Target: 4'-phosphopantetheinyl transferase Npt from Streptomyces sp. YIM 130001.

Target sequence: MTHCTGYRAAVLGRAADVRGIGIDAELHVPMSWRTVERIALPAERRRIRSASAVLPQVHWGKLLFSAKESVYKTWFPLTGRPLRFADVDVAFRVARGCRDTGSFRARFVPSGRVFDGAGSPWLGPGIAGAPAEFAGRWLIRDGLLRTAIVLPQPAHEPGAFTNTQPDGPTDGPCST

Starting binder sequence: GKKFKNAKDEDAYAFKELAPVTKKYKKEYGLTDQQAKDLYIIKMREYLKAIVWYESKGIKLTLDDLLDMAIKNVKEKHLN

In silico complex, binder last:
């Protein structure tokens, strides 16, 4: 069976390219503001309010929760350490010309954790070889929302993405 | 049921309710201090996930119900 030799080489190549995966699926329903406040940083709350004014049909609170679940599911297998929801700052972009899909970036914040009294775990260079941020995608379809992160191997970083991102949830992705 | 002015006060109450359970598990599983702190973070995370889950279903539970479910979920997911 040609599958035995060639398949193994292809599988090993893909495993060498991917260090971790985190996915999540949630009901696409409203989240009360009280619950948003428990999972969202102040900057995330401001961004969610702005996004809700432009695209109110997206339940941004649930989307934020799902993105942070994908982060945790990527982070925990790599590090063996938990994260609080407040340890992560997620920023969303809407794909151009769409209302129901896009990307997000998740950055780890250096704020103090209430439990240990010290600064948050820092995802700077050298923490378990993890990058300073995770990149993910989001999709809303058929009453569900989904988020996913694929963490590539660090042979070369997947690009020098440290610049500010344009805000524009109404921008169209029809070129893609 | 208990009523809280803000999420900070509610979190402080949840911390106090979860602390004895964390100490019990520390003894039962022989955890280090850091492992016990990590377990507390995991329990608080499961508490918040339970809030989100039942809110999504339109089901109202008491704070005690949510804490009990968080404790059960941690045992099933993170201590096996």

All structures were computed rather than measured, so every effect on binding described here is a prediction.

## Design 1: E10Q/A36M

E10, in binder helix 1, formed salt bridges with target R34 and R38, while A36, in helix 2, had no persistent target contact. In the prediction, E10Q/A36M appeared to impair binding severely relative to the parent (the best design so far, here the starting binder). The variant could not be placed reliably on the target. Loss of a negative charge beside the arginines was a plausible cause, although the mutations were not separated.

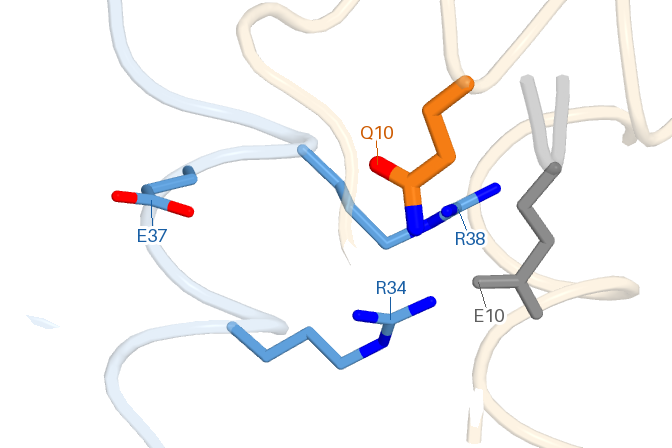
E10Q overlaid on the parent's pose near target R34, E37 and R38, with the old side chain in gray, the new one in orange and target residues in blue. Throughout, dashed lines are the polar contacts of just the one model drawn; the text goes by what most predictions agree on, which may be fewer bonds.

## Design 2: L48F

L48, in binder helix 2, lay against target R38 and F85. After L48F, the predicted affinity was much lower, and no dependable binding mode emerged. Phenylalanine kept the hydrophobic character, so its larger, rigid ring probably did not fit the space that leucine had filled.

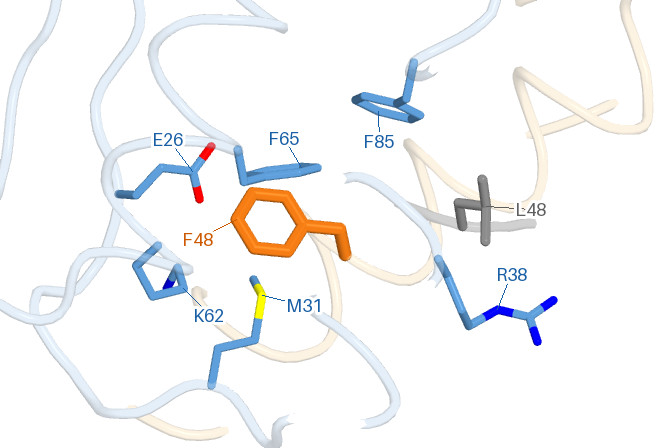
L48F overlaid on the parent's pose, with target M31, R38, K62, F65 and F85 among the residues drawn.

## Design 3: R45H

R45, in binder helix 2, formed a salt bridge with target E69, rested against Y72 and F85, and hydrogen-bonded to the L83 backbone. The computed verdict on R45H was that binding worsened greatly. The variant's placement was uncertain. Histidine may have been too short to reach E69 while also covering the aromatic residues.

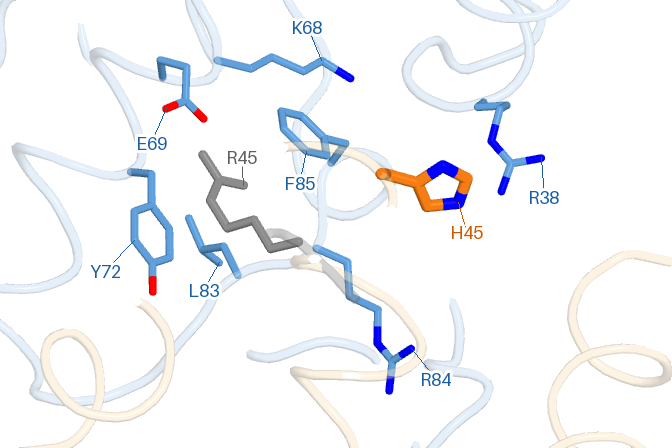
R45H overlaid on the parent's pose, with target residues including E69, Y72, L83 and F85.

## Design 4: F4H

F4, in a loop near the binder's N terminus, only grazed target R34. With F4H, the modelled affinity was neither appreciably raised nor lowered, and the parent was retained. H4 formed a backbone hydrogen bond with R34. Such a peripheral contact, probably competing with water, seemed to add little.

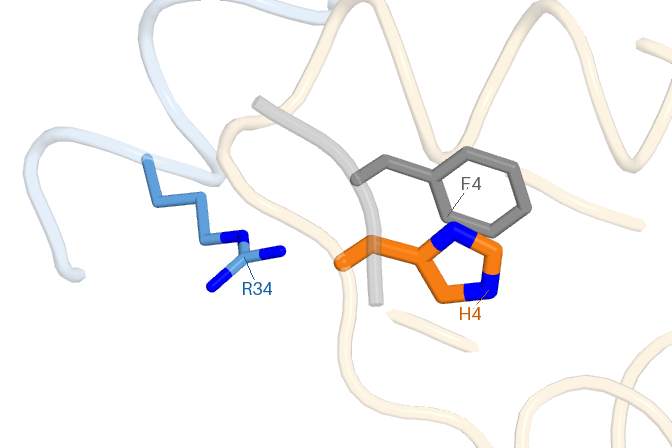
F4H beside target R34.

## Design 5: D11T

D11, in binder helix 1, formed a salt bridge with target R38. Versus the parent, the D11T variant was predicted to be by far the weaker binder, and its position on the target was unresolved. Threonine removed the charge that paired with R38, and its β-branched side chain may also have suited the helix poorly.

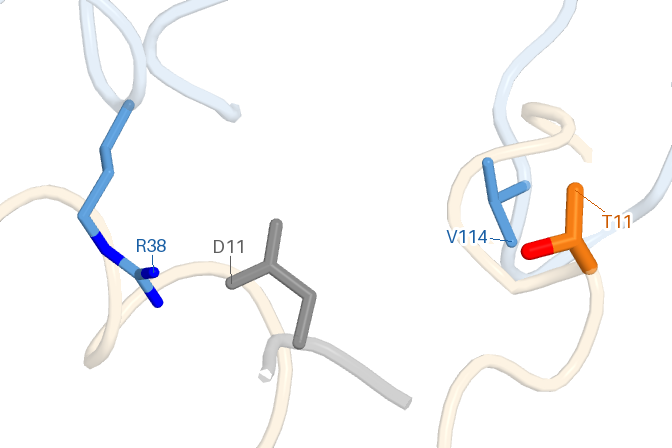
D11T overlaid on the parent's pose near target R38 and V114.

## Design 6: I41T/E55A

In binder helix 2, I41 contacted target P82, R84 and F115, while E55 hydrogen-bonded to the S32 backbone and the side chains of S32 and T35. There was reason to expect that I41T/E55A made binding much weaker. No reliable complex was obtained. Threonine offered less nonpolar surface and alanine had no side-chain hydrogen-bond acceptor, so either loss could have been responsible.

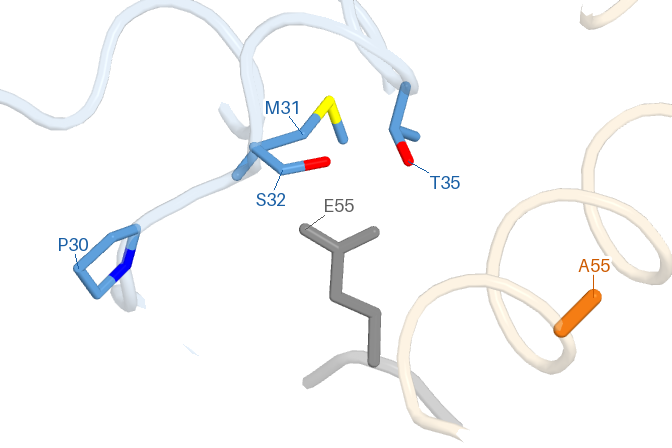
E55A overlaid on the parent's pose near target P30, M31, S32 and T35.

## Design 7: I42P

I42, in the middle of binder helix 2, sat against target P82. I42P appeared to impair predicted binding sharply, leaving the binder without a well-defined placement. Proline lacks the amide hydrogen needed for helical hydrogen bonding and probably distorted the helix that carried most of the interface.

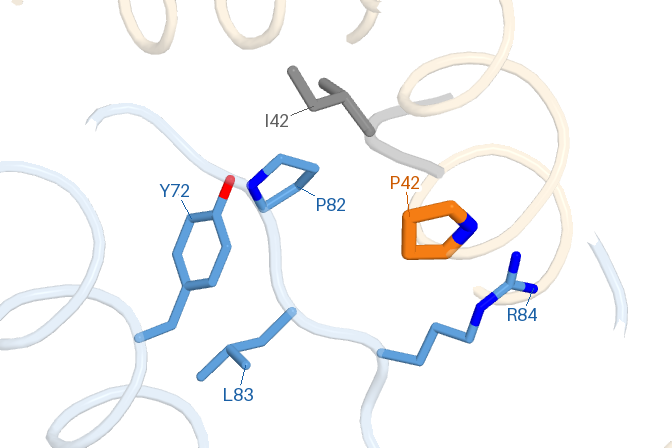
I42P overlaid on the parent's pose near target Y72, P82, L83 and R84.

## Design 8: V21I

V21, in binder helix 1, made no lasting contact with the target. After V21I, the computed affinity was about the same, and the mutation was not carried forward. I21 also stayed clear of the target, consistent with a conservative substitution being tolerated away from the interface.

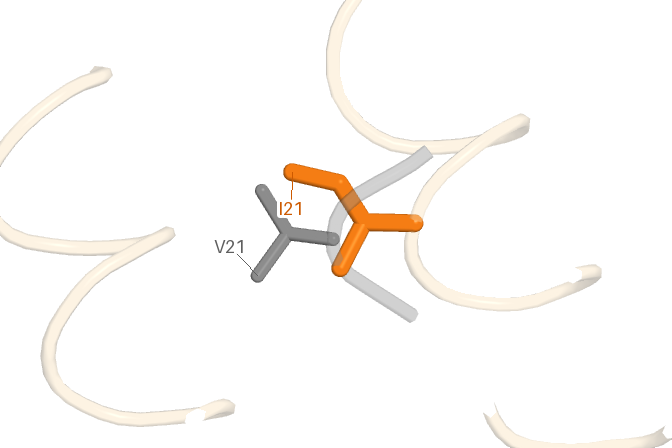
V21I, with no target residue close enough to be drawn.

## Design 9: S56I

S56, near the end of binder helix 2, hydrogen-bonded to target K62. For S56I, the modelled verdict was a large loss of binding, with no trustworthy arrangement of the two chains. Isoleucine could not replace the serine hydroxyl and probably put nonpolar bulk beside the charged amino group of K62.

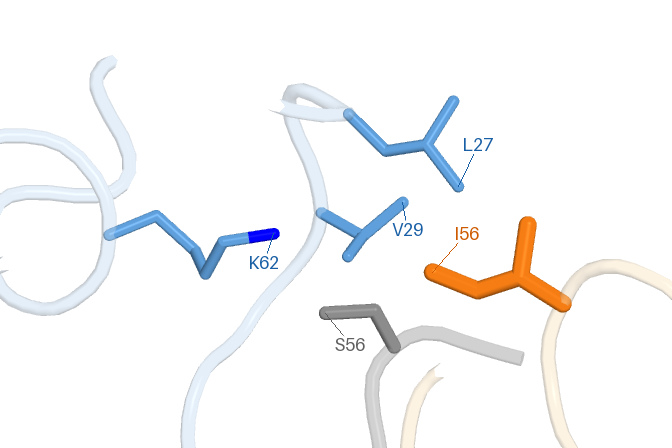
S56I overlaid on the parent's pose near target L27, V29 and K62.

## Design 10: R45Y/H78F

Binder R45 engaged target E69, Y72, F85 and the L83 backbone, while H78, in helix 3, only brushed Y72 and F76. R45Y/H78F raised the predicted affinity, and this design became the parent.

Y45 hydrogen-bonded to E69 and lay against E69, Y72 and F85, while F78 settled against F76. The salt bridge and L83 hydrogen bond were therefore dispensable in this combination. Tyrosine, longer than histidine, apparently supplied both an aromatic surface and a polar tip that reached E69. Phenylalanine may have been a better nonpolar partner for F76, but the gain could not be assigned to either mutation alone.

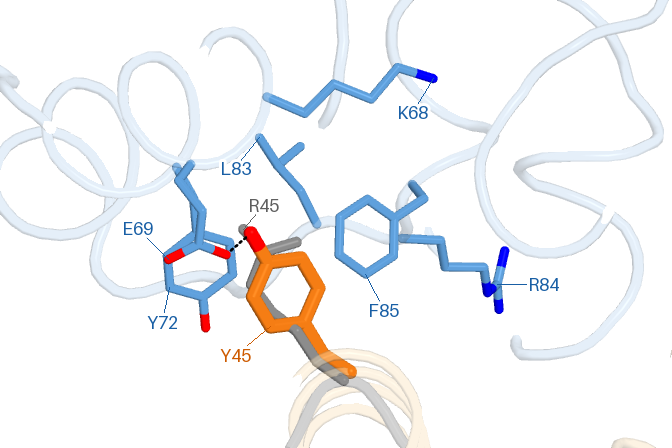
R45Y with target K68, E69, Y72, L83, R84 and F85.

## Design 11: E55K

In the new parent, binder E55 still hydrogen-bonded to target S32 and T35, and also leaned on T35. By prediction, the E55K variant was a far weaker binder than the parent and had no settled binding mode. Lysine cannot accept hydrogen bonds as a carboxylate does. Together with the earlier design containing E55A, this suggested that the site needed an acceptor.

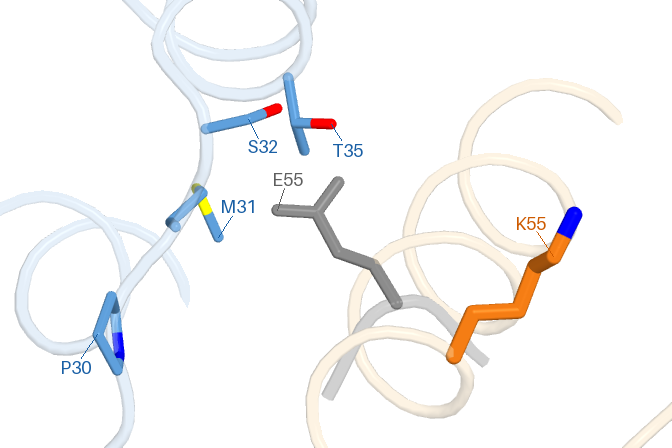
E55K overlaid on the parent's pose near target P30, M31, S32 and T35.

## Design 12: I41Y/K57L

Binder I41 rested on target P82 and R84. K57, at the end of helix 2, had touched target L27 in the starting design but had no consistent contact in this parent. I41Y/K57L was expected to make binding much weaker, and the complex could not be modelled with confidence. Tyrosine may have crowded P82 and R84, but its effect could not be separated from that of K57L.

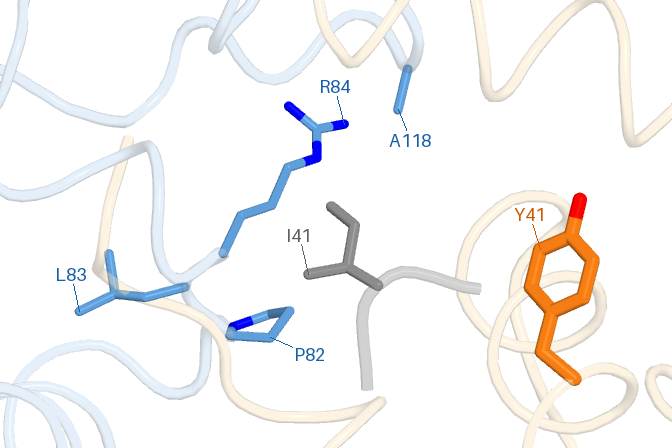
I41Y overlaid on the parent's pose near target P82, L83, R84 and A118.

## Design 13: K57L

Here binder K57, which had no regular target partner, was mutated alone. K57L appeared to impair modelled binding heavily, and the variant could not be positioned reliably. The parent's contacts did not explain this. Because K57L was sufficient for a large predicted loss, the preceding design said little about I41Y.

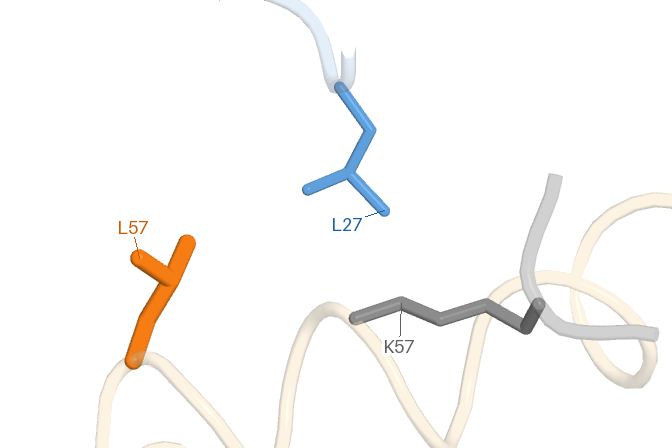
K57L overlaid on the parent's pose near target L27.

## Design 14: E10N

Binder E10 retained its salt bridges with target R34 and R38 in the parent. After E10N, the predicted affinity was far lower, with no credible placement on the target. Asparagine is shorter than glutamate and, like the glutamine tested earlier, neutral. Both results were consistent with a need for negative charge here, though only this design isolated the position.

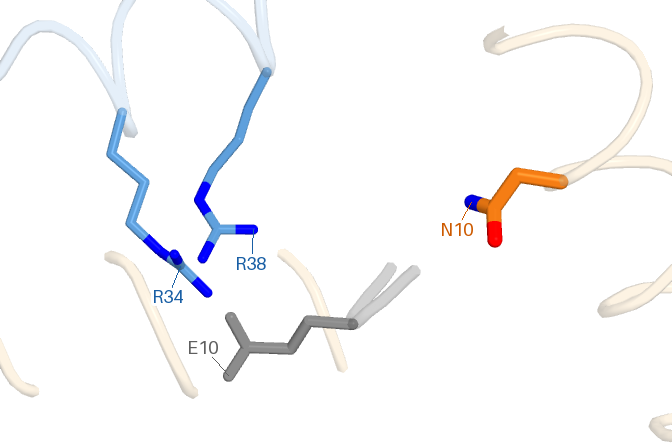
E10N overlaid on the parent's pose near target R34 and R38.

## Design 15: A7E/K57E

A7, in binder helix 1, sat against target R38, while K57 had no stable target contact. The computed verdict on A7E/K57E was that binding worsened drastically, and the binding mode was undetermined. Although glutamate could in principle pair with R38, it may have been too large for the alanine site. K57E could equally have been responsible, given the result for K57L.

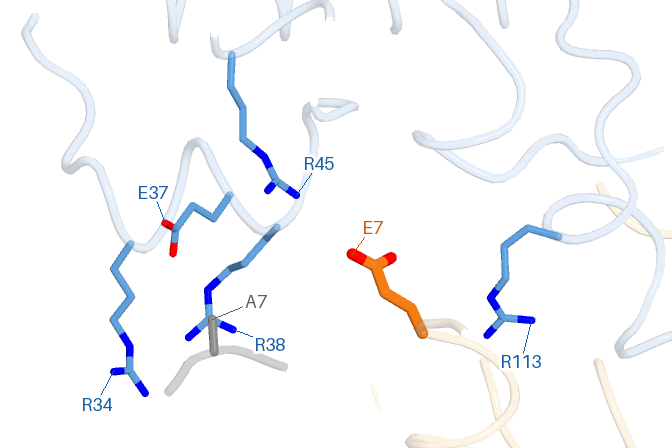
A7E overlaid on the parent's pose, with target R34, E37 and R38 among the residues drawn.

## Design 16: M44Q

M44, in binder helix 2, did not consistently reach the target. M44Q raised the modelled affinity relative to the parent and was carried forward with R45Y/H78F. Q44 made only a glancing contact with target R84. A polar amide may have suited the edge of the interface beside an arginine better than methionine did, but so light a contact explained the gain only weakly.

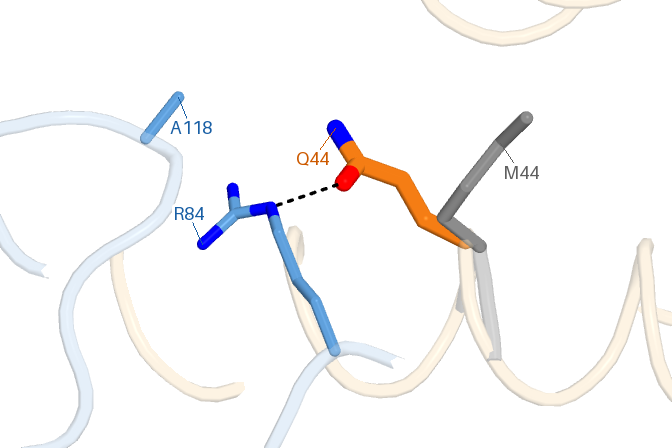
M44Q near target R84 and A118.

## Design 17: Y45S/K49G

In binder helix 2, Y45 hydrogen-bonded to target E69 and contacted Y72 and F85, while K49 lay against F65 and formed a salt bridge with E69. Versus the parent, Y45S/K49G was predicted to be the weaker binder and was not kept.

The binder adopted a different pose, in which S45 hydrogen-bonded to target R146 and G49 lightly touched L12, A148 and V150. Removing both long side chains probably cost the binder its hold on E69 and the neighboring aromatic residues, and glycine may also have loosened the helix. The individual contributions were not resolved.

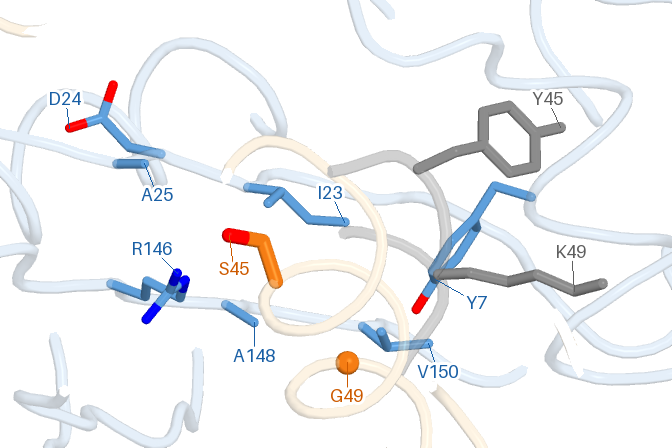
Y45S/K49G, with the parent binder overlaid on the new pose and target residues including R146, A148 and V150.

## Design 18: K43F

K43, in binder helix 2, had no sustained contact with the target. There was reason to expect that K43F made binding stronger, and the mutation was retained. F43 did not engage the target either, so the contacts left the gain unexplained. An indirect effect through the binder's own packing was possible.

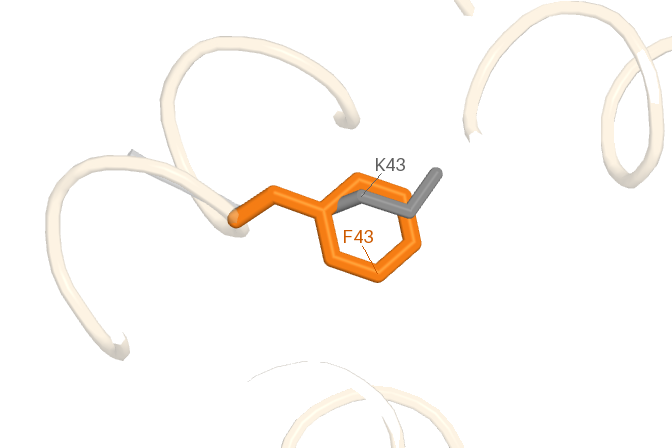
K43F, with no target residue near enough to be shown.

## Final design and target preferences

The best design carried K43F/M44Q/R45Y/H78F. It was predicted to bind far better than the starting binder, with a confidently modelled interface.

Final binder sequence: GKKFKNAKDEDAYAFKELAPVTKKYKKEYGLTDQQAKDLYIIFQYEYLKAIVWYESKGIKLTLDDLLDMAIKNVKEKFLN

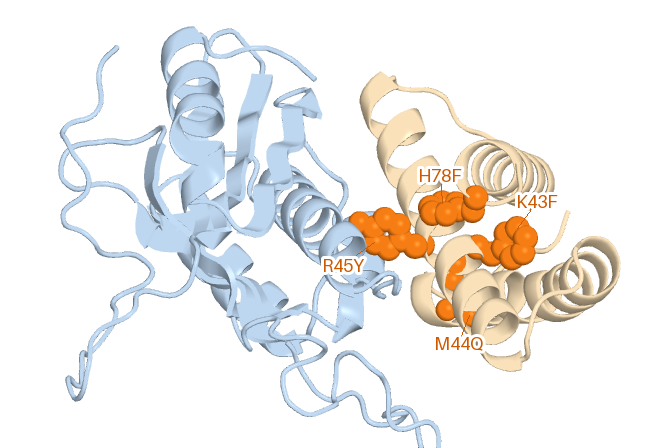
The final complex, with the target in pale blue, the binder in pale orange and side chains that differ from the start as orange spheres.

The predictions favored acidic side chains at binder positions 10 and 11, facing target R34 and R38. Along helix 2, they favored a long side chain with a polar tip at 45, with tyrosine reaching target E69 while covering Y72 and F85, and leucine rather than a bulkier ring at 48. At the end of that helix, they favored hydrogen-bonding groups: glutamate at 55 for target S32 and T35, and serine at 56 for K62.

The best design also kept binder A7 and I51 against target R38, I41 and I42 against P82, and K49 paired with E69, and it placed F78 against F76. Binder D38 paired with target R81 and V52 contacted M31 and F65, but neither was varied. Binder Q44, F43 and K57 were favored despite having little or no direct contact in the final model.

The predictions argued against neutralizing binder E10 or D11, shortening the side chain at 45, enlarging L48, removing the hydrogen-bonding groups at 55 and 56, replacing K57 with leucine, or introducing proline into the middle of helix 2.